Researcher: The target is a bacterial PBP domain-containing protein, with this sequence: MKAKLLFLSVLFLCIKADMSAQVAVIVNKSVPVGSINKAKLLDIYSISEKKWDNGQKIVVFDLKTEDSAKEKFYRYIGKSNAELKKTWMRVQLTGAGSAPQALYSDDEIVSRVASTPGAIGFVELKNVNGSVRVVAKIE

The starting minibinder is: SRKKKFKKYYKKLKSLINIAKDFIELIENSPEDIKVSKKEQKKYLKILKKLLKESKKFLKFVEKNGEEALEILELFVERAKQILTEIYKVAA

A model of the two together, with the target as the first chain:
Amino acid sequence: MKAKLLFLSVLFLCIKADMSAQVAVIVNKSVPVGSINKAKLLDIYSISEKKWDNGQKIVVFDLKTEDSAKEKFYRYIGKSNAELKKTWMRVQLTGAGSAPQALYSDDEIVSRVASTPGAIGFVELKNVNGSVRVVAKIE
Amino acid sequence: SRKKKFKKYYKKLKSLINIAKDFIELIENSPEDIKVSKKEQKKYLKILKKLLKESKKFLKFVEKNGEEALEILELFVERAKQILTEIYKVAA
């Protein structure tokens, strides 16, 4: 009995270590920045910042499906998805901007970021390929 | 031009449909983030669901009739926007 309980405790710790998968923030190769901090990401995803420093329009992609990468991303930037959805409703209704376009998979996000000048999105790091640039990694 | 104006309002109608969907989802999945009582949330949910249903039917009508529907498309979009804005101001 005690040996089985100890084994289950060790197995639980191993499972927790496996949950360390990283989220990558990716941009189109045309985007003129090398890295983006938390505050900048919040401004971009709140649609408060609409252009890159070179004047290029920021095209923001979101993930439609619920998963741990989406939850981790929004926790990192410090706003719940519900709070951001309210902001996106307001910017659309007031004419101040456009909401992020929601895509259905990491592969779709990578493809759309690669083909869209000025684009930004987030995916699991393991799904990144050489067609896009990584500007932030989120533990 | 009439064609350019039609494309603009057609895109606005699609955007308003997505806003209605997102608002319904917000109320159903995150009611604690809605500023009004549960009773009022039920009322707005009914309005939003009816607006969504009517907007989807109207989108099909617009797609079938094209630019000939421009004037009624403009009226529908402006009214739908007004309804969503009023609910947003109170509830979101």

Modeller: All structures and binding effects discussed here are predicted by computation rather than measured.

Researcher: What does the first step, L26->Y + K81->I in the binder, do?

Modeller: It underperforms the start by a wide margin in silico. On binder helix 1, L26 rests against target A82 and K86; tyrosine keeps only K86, and binder D33 loses its backbone hydrogen bond to that lysine. The ring may be too bulky here. Position 81, on helix 3, only grazes target L93 either way. The start remains our template, the design each step builds on.

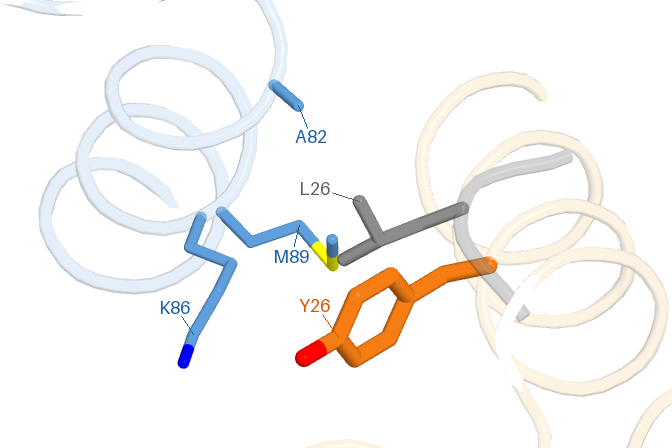
L26->Y beside target A82, K86 and M89, with the old side chain gray, the new one orange and target residues blue. Each close-up shows one of several predicted models, with close polar atoms joined by dashes; some don't hold up in repeat predictions, and the text doesn't count them.

Researcher: And S15->T + L16->A + T85->N?

Modeller: Predicted binding is about the same, so the template stays. Binder S15 hydrogen-bonds to target Q92, whereas threonine packs against it. Alanine gives up L16's faint contact with target L93, which binder position 85 merely brushes before and after. Little seems to be gained or lost.

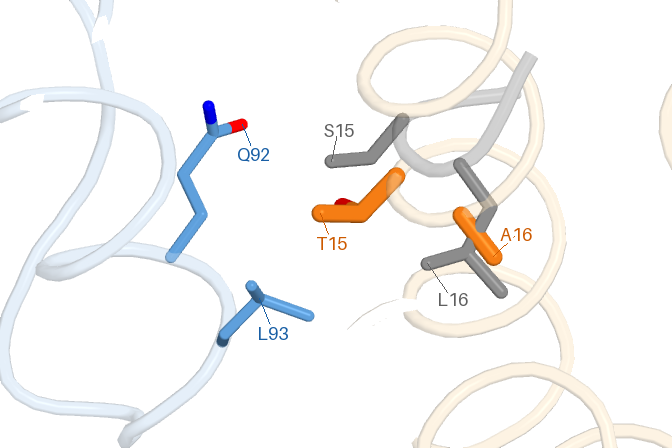
S15->T + L16->A near target Q92 and L93.

Researcher: How does I19->V + K81->R fare?

Modeller: It is predicted to bind better and becomes the template. On helix 1, valine keeps isoleucine's contacts with target Q92 and L93 and adds M89, while binder L84 now meets L93 too. Arginine at 81 stays peripheral. Perhaps the smaller branched side chain lets the helices settle against this hydrophobic patch, though neither replacement is tested alone.

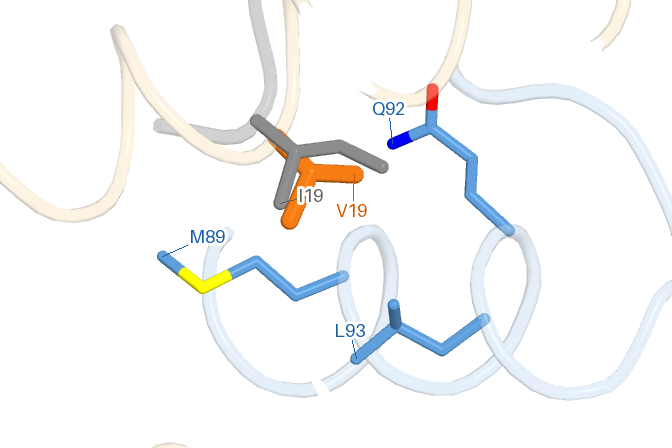
I19->V with target M89, Q92 and L93.

Researcher: What about F23->V + L26->E, both on helix 1?

Modeller: That is far inferior by the score, and no reliable bound arrangement emerges. In the template, F23 lies against target M89, and L26 against target A82 and K86. Shrinking one and charging the other plausibly removes too much nonpolar surface.

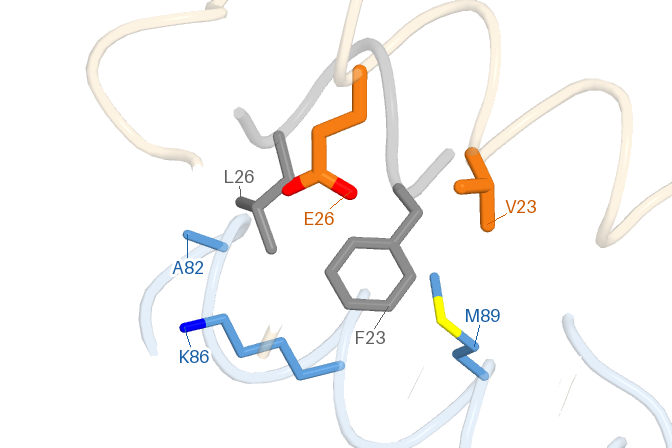
F23->V + L26->E by target A82, K86 and M89.

Researcher: What happens with F23->E + E25->Q?

Modeller: The variant is predicted to bind much more weakly, and its placement is uncertain. A carboxylate replaces the ring that covers target M89, while glutamine lacks the charge behind binder E25's salt bridges to target K64 and K85. Either change could contribute.

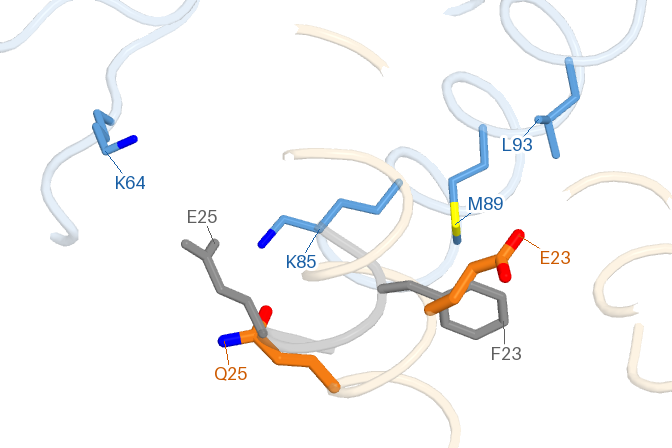
F23->E + E25->Q with target K64, K85, M89 and L93.

Researcher: And on helix 3, L84->W + Y88->M?

Modeller: It underperforms heavily in silico, with no trustworthy model of the complex. Binder Y88 normally touches target K86, M89, R90 and L93 and hydrogen-bonds to the K86 backbone. Methionine has neither its ring nor its hydroxyl, and tryptophan may crowd the spot where binder L84 meets target L93.

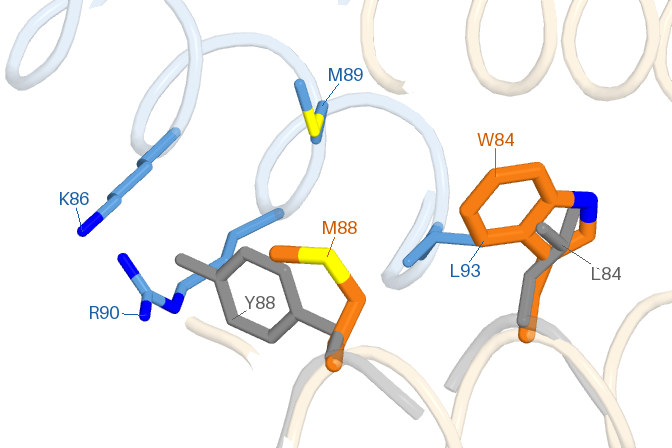
L84->W + Y88->M near target K86, M89, R90 and L93.

Researcher: What comes of K21->E + L26->I + D33->E?

Modeller: This step outperforms the template in silico, and all three replacements carry forward. In a binder loop, E33 keeps aspartate's contact with target A82 and backbone hydrogen bond to K86, and adds a salt bridge to that lysine, probably through its longer reach. Binder I26 moves from A82 and K86 to target M89, while position 21 has no steady partner. Binder S15 and N18 also gain contacts with target Q92, and D22 with target K85. The credit can't be divided.

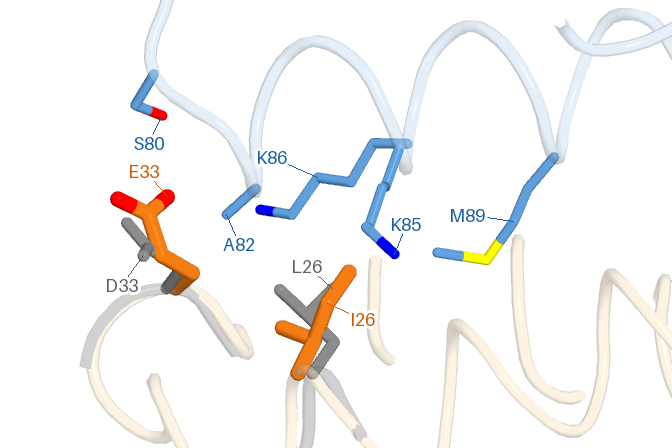
L26->I + D33->E among target S80, A82, K85, K86 and M89.

Researcher: How about E33->D + Y88->L?

Modeller: The pair is predicted to bind far worse. Aspartate loses the salt bridge to target K86 and the contact with A82. Leucine still reaches target M89 and R90, but not K86 or L93, and lacks tyrosine's hydrogen bond. Both replacements loosen the hold on K86, which may explain the drop.

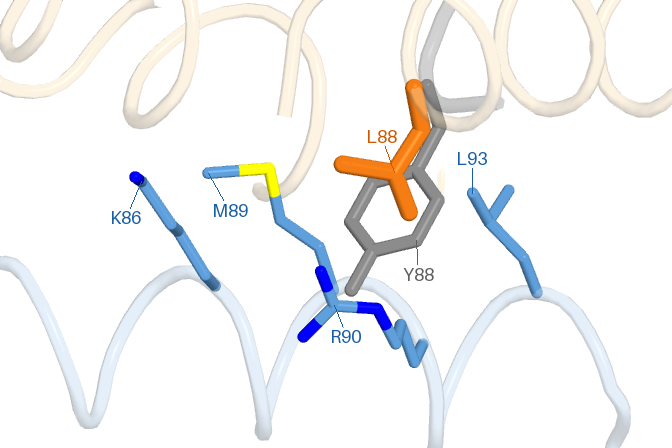
Y88->L facing target K86, M89, R90 and L93.

Researcher: And V19->S + R81->Y?

Modeller: It is inferior by the score. Serine keeps target M89 and hydrogen-bonds to Q92, but gives up valine's packing against Q92 and L93, which tyrosine at 81 now touches. Binder N18, E21 and D22 engage target K64, while the links from N18 to target Q92 and D22 to target K85 break. The new contacts apparently don't repay those lost.

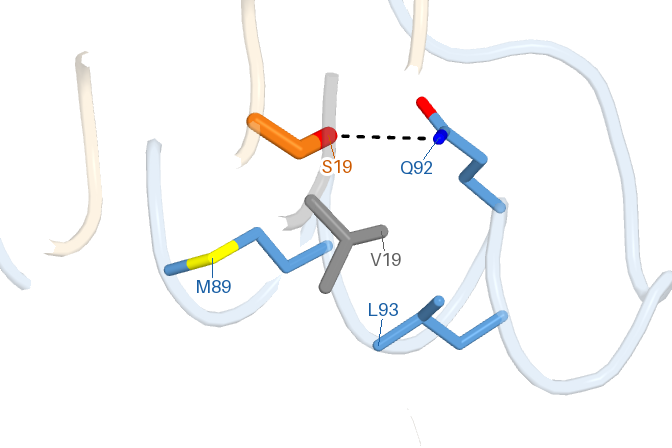
V19->S beside target M89, Q92 and L93.

Researcher: What does L16->Y + F23->S + Y88->K give?

Modeller: A design predicted to bind much more weakly, which can't be placed with confidence. Binder L16 only skims target L93, but F23 and Y88 both cover target M89. Swapping those rings for a small polar residue and a charged one probably strips that cover, and the lysine might be repelled by target K86 and R90.

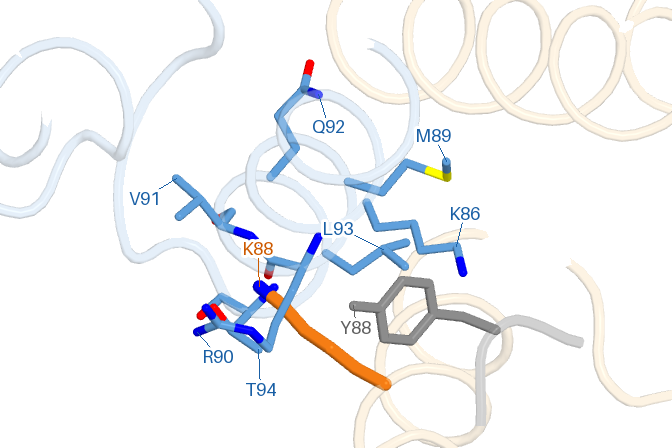
Y88->K, with the variant laid onto the template's pose, near target K86, M89, R90 and L93.

Researcher: What about D22->E + E25->M, on helix 1?

Modeller: In silico, it underperforms. Glutamate at 22 preserves aspartate's packing and salt bridge with target K85. Methionine at 25 removes a like-charge pairing with target E66, but forfeits that position's salt bridge to K85 and hardly reaches it. That loss may outweigh the relief.

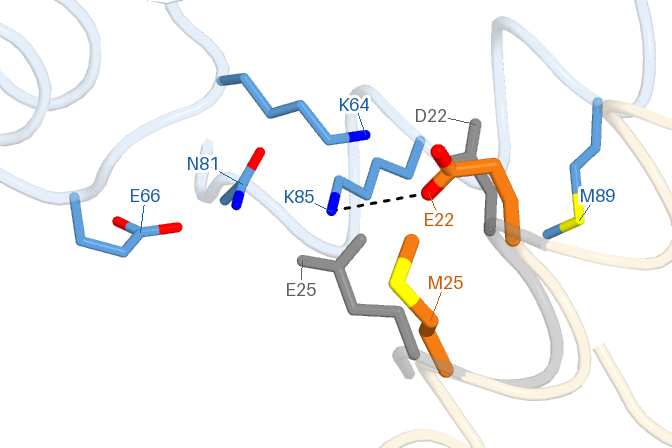
D22->E + E25->M with target K64, E66, N81, K85 and M89.

Researcher: And N18->F + F23->Y + Y88->F?

Modeller: By the score, it is far inferior. Phenylalanine at 88 keeps tyrosine's packing partners but can't hydrogen-bond to the target K86 backbone. At 18, the hydrogen bond to target Q92 goes, with no lasting contact in its place. Binder Y23 still meets target M89, while V19 slips off target L93. The missing hydrogen bonds are plausible causes, though the added hydroxyl at 23 could also matter.

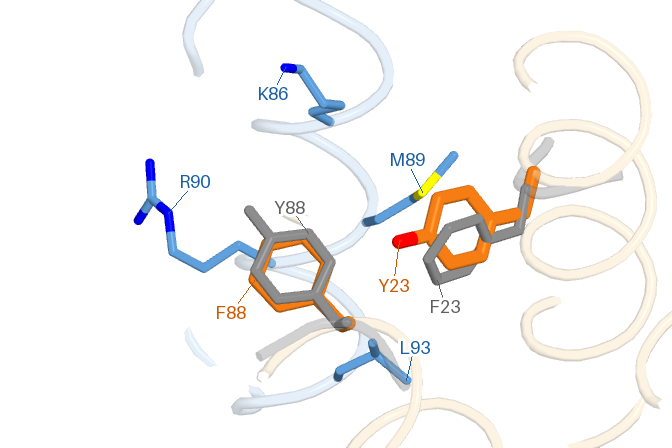
F23->Y + Y88->F by target K86, M89, R90 and L93.

Researcher: How does L16->F + D22->Y compare?

Modeller: It is predicted to bind more tightly and is the new template. Binder D22 touches only target K85; tyrosine gives up the salt bridge but spreads across target K85, W88, M89 and A99. Phenylalanine at 16 turns a glancing contact with target L93 into steady packing. Binder I26 also reaches K85, as E25 lets go of it. Broader nonpolar coverage seems to outweigh the lost salt bridges, though each ring's share is unknown.

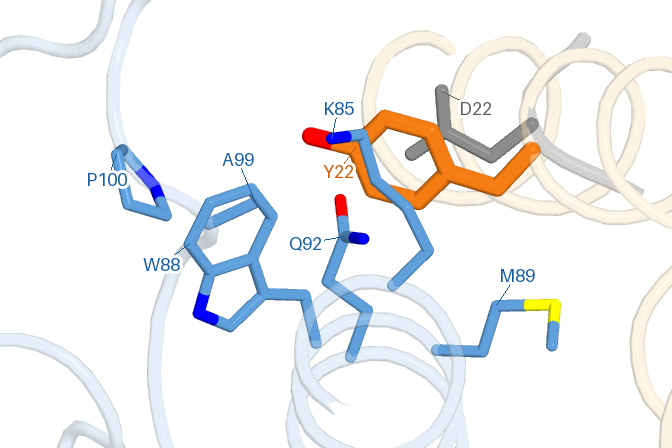
D22->Y among target K85, W88, M89, Q92, A99 and P100.

Researcher: What follows from F23->L + L84->Y?

Modeller: It underperforms sharply in silico. Leucine at 23 still contacts target M89, tyrosine at 84 largely loses leucine's hold on target L93, and binder A92 gains packing with target K86. These modest contact changes don't fully explain so large a fall.

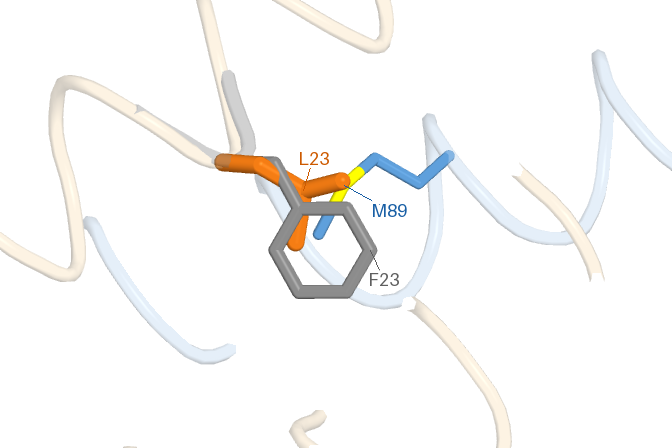
F23->L next to target M89.

Researcher: And E25->G + R81->M + A92->Q?

Modeller: That combination is predicted to bind far worse, and how it would sit is unclear. In the template, E25 hydrogen-bonds to target N81, R81 grazes target L93, and the terminal A92 makes a backbone hydrogen bond to target K86. Glycine removes a side chain and may destabilize helix 1, but the other replacements can't be cleared.

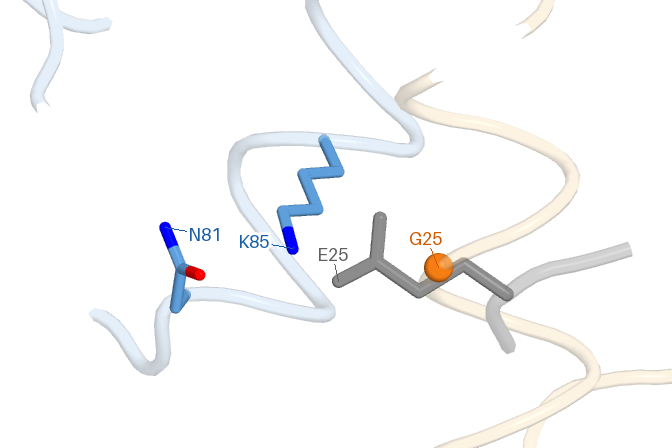
E25->G near target N81 and K85.

Researcher: What about E25->D + R81->W?

Modeller: It is much inferior by the score. Aspartate keeps the hydrogen bond to target N81 and touches K85, but lies near the target's negatively charged E66. Tryptophan leans on target Q92 and L93, while binder S15, F16 and N18 lose contacts there, and N18 turns to target P100, Q101 and A102. Charge repulsion or displacement of helix 1 could be responsible.

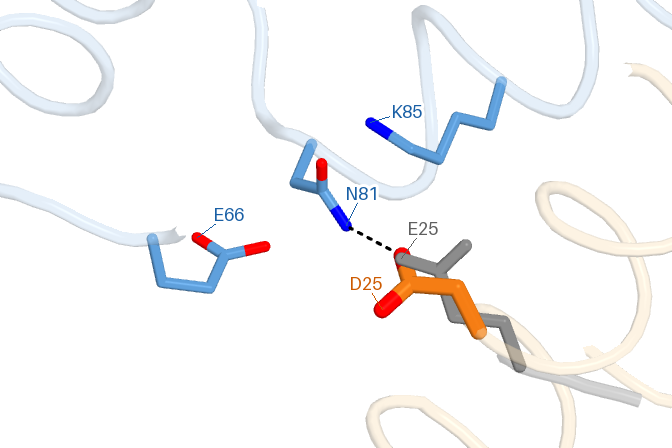
E25->D beside target E66, N81 and K85.

Researcher: And S15->W + N18->R?

Modeller: This variant is predicted to bind far more weakly. Tryptophan contacts target S98 as well as Q92 and hydrogen-bonds to the Q92 backbone, but arginine loses asparagine's hold on Q92. The binder shifts, pulling F16 off target L93 and V19 off target M89 and L93. The larger side chains seem to lever it away from the hydrophobic patch.

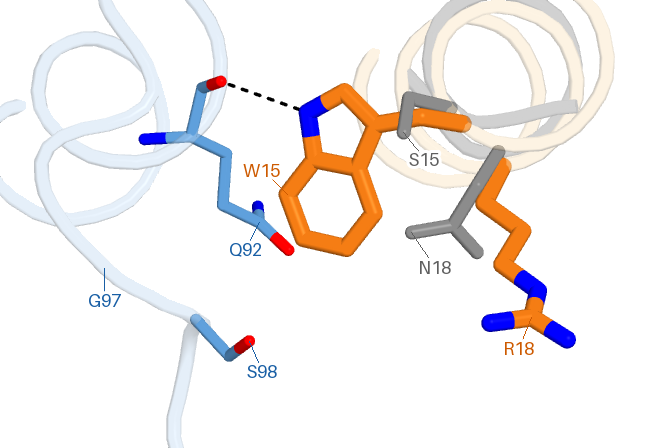
S15->W + N18->R near target Q92, G97 and S98, with the old binder laid onto the new pose.

Researcher: Which design comes out best overall?

Modeller: The template carrying L16->F + I19->V + K21->E + D22->Y + L26->I + D33->E + K81->R. It is predicted to bind far better than the start, with a confidently modelled interface. Its sequence is: SRKKKFKKYYKKLKSFINVAEYFIEIIENSPEEIKVSKKEQKKYLKILKKLLKESKKFLKFVEKNGEEALEILELFVERARQILTEIYKVAA

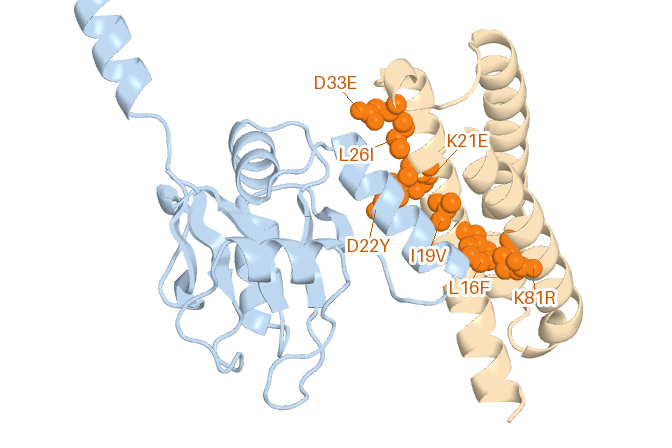
The whole final complex, with the target pale blue, the binder pale orange and side chains that differ from the start as orange spheres.

Researcher: So what does this target want from a binder?

Modeller: The predictions favor nonpolar cover along the target helix bearing W88, M89 and L93: aromatic rings at binder positions 16, 22 and 23, compact branched residues at 19 and 26, and leucine at 84. At binder position 88 they favor tyrosine, which combines broad packing with a hydrogen bond to the target K86 backbone. Around that core, they favor binder E33 pairing with target K86, N18 bonding to target Q92, E25 bonding to target N81, and a small residue at 15.

They disfavor replacing binder F23 or Y88, even conservatively, making 19 polar or 26 charged, and putting large rings at 15, 26, 81 or 84. Since the replacements always come in groups, each preference is an inference. Overall, the predictions favor added contacts that leave the packing on target M89 and L93 and the hold on K86 intact.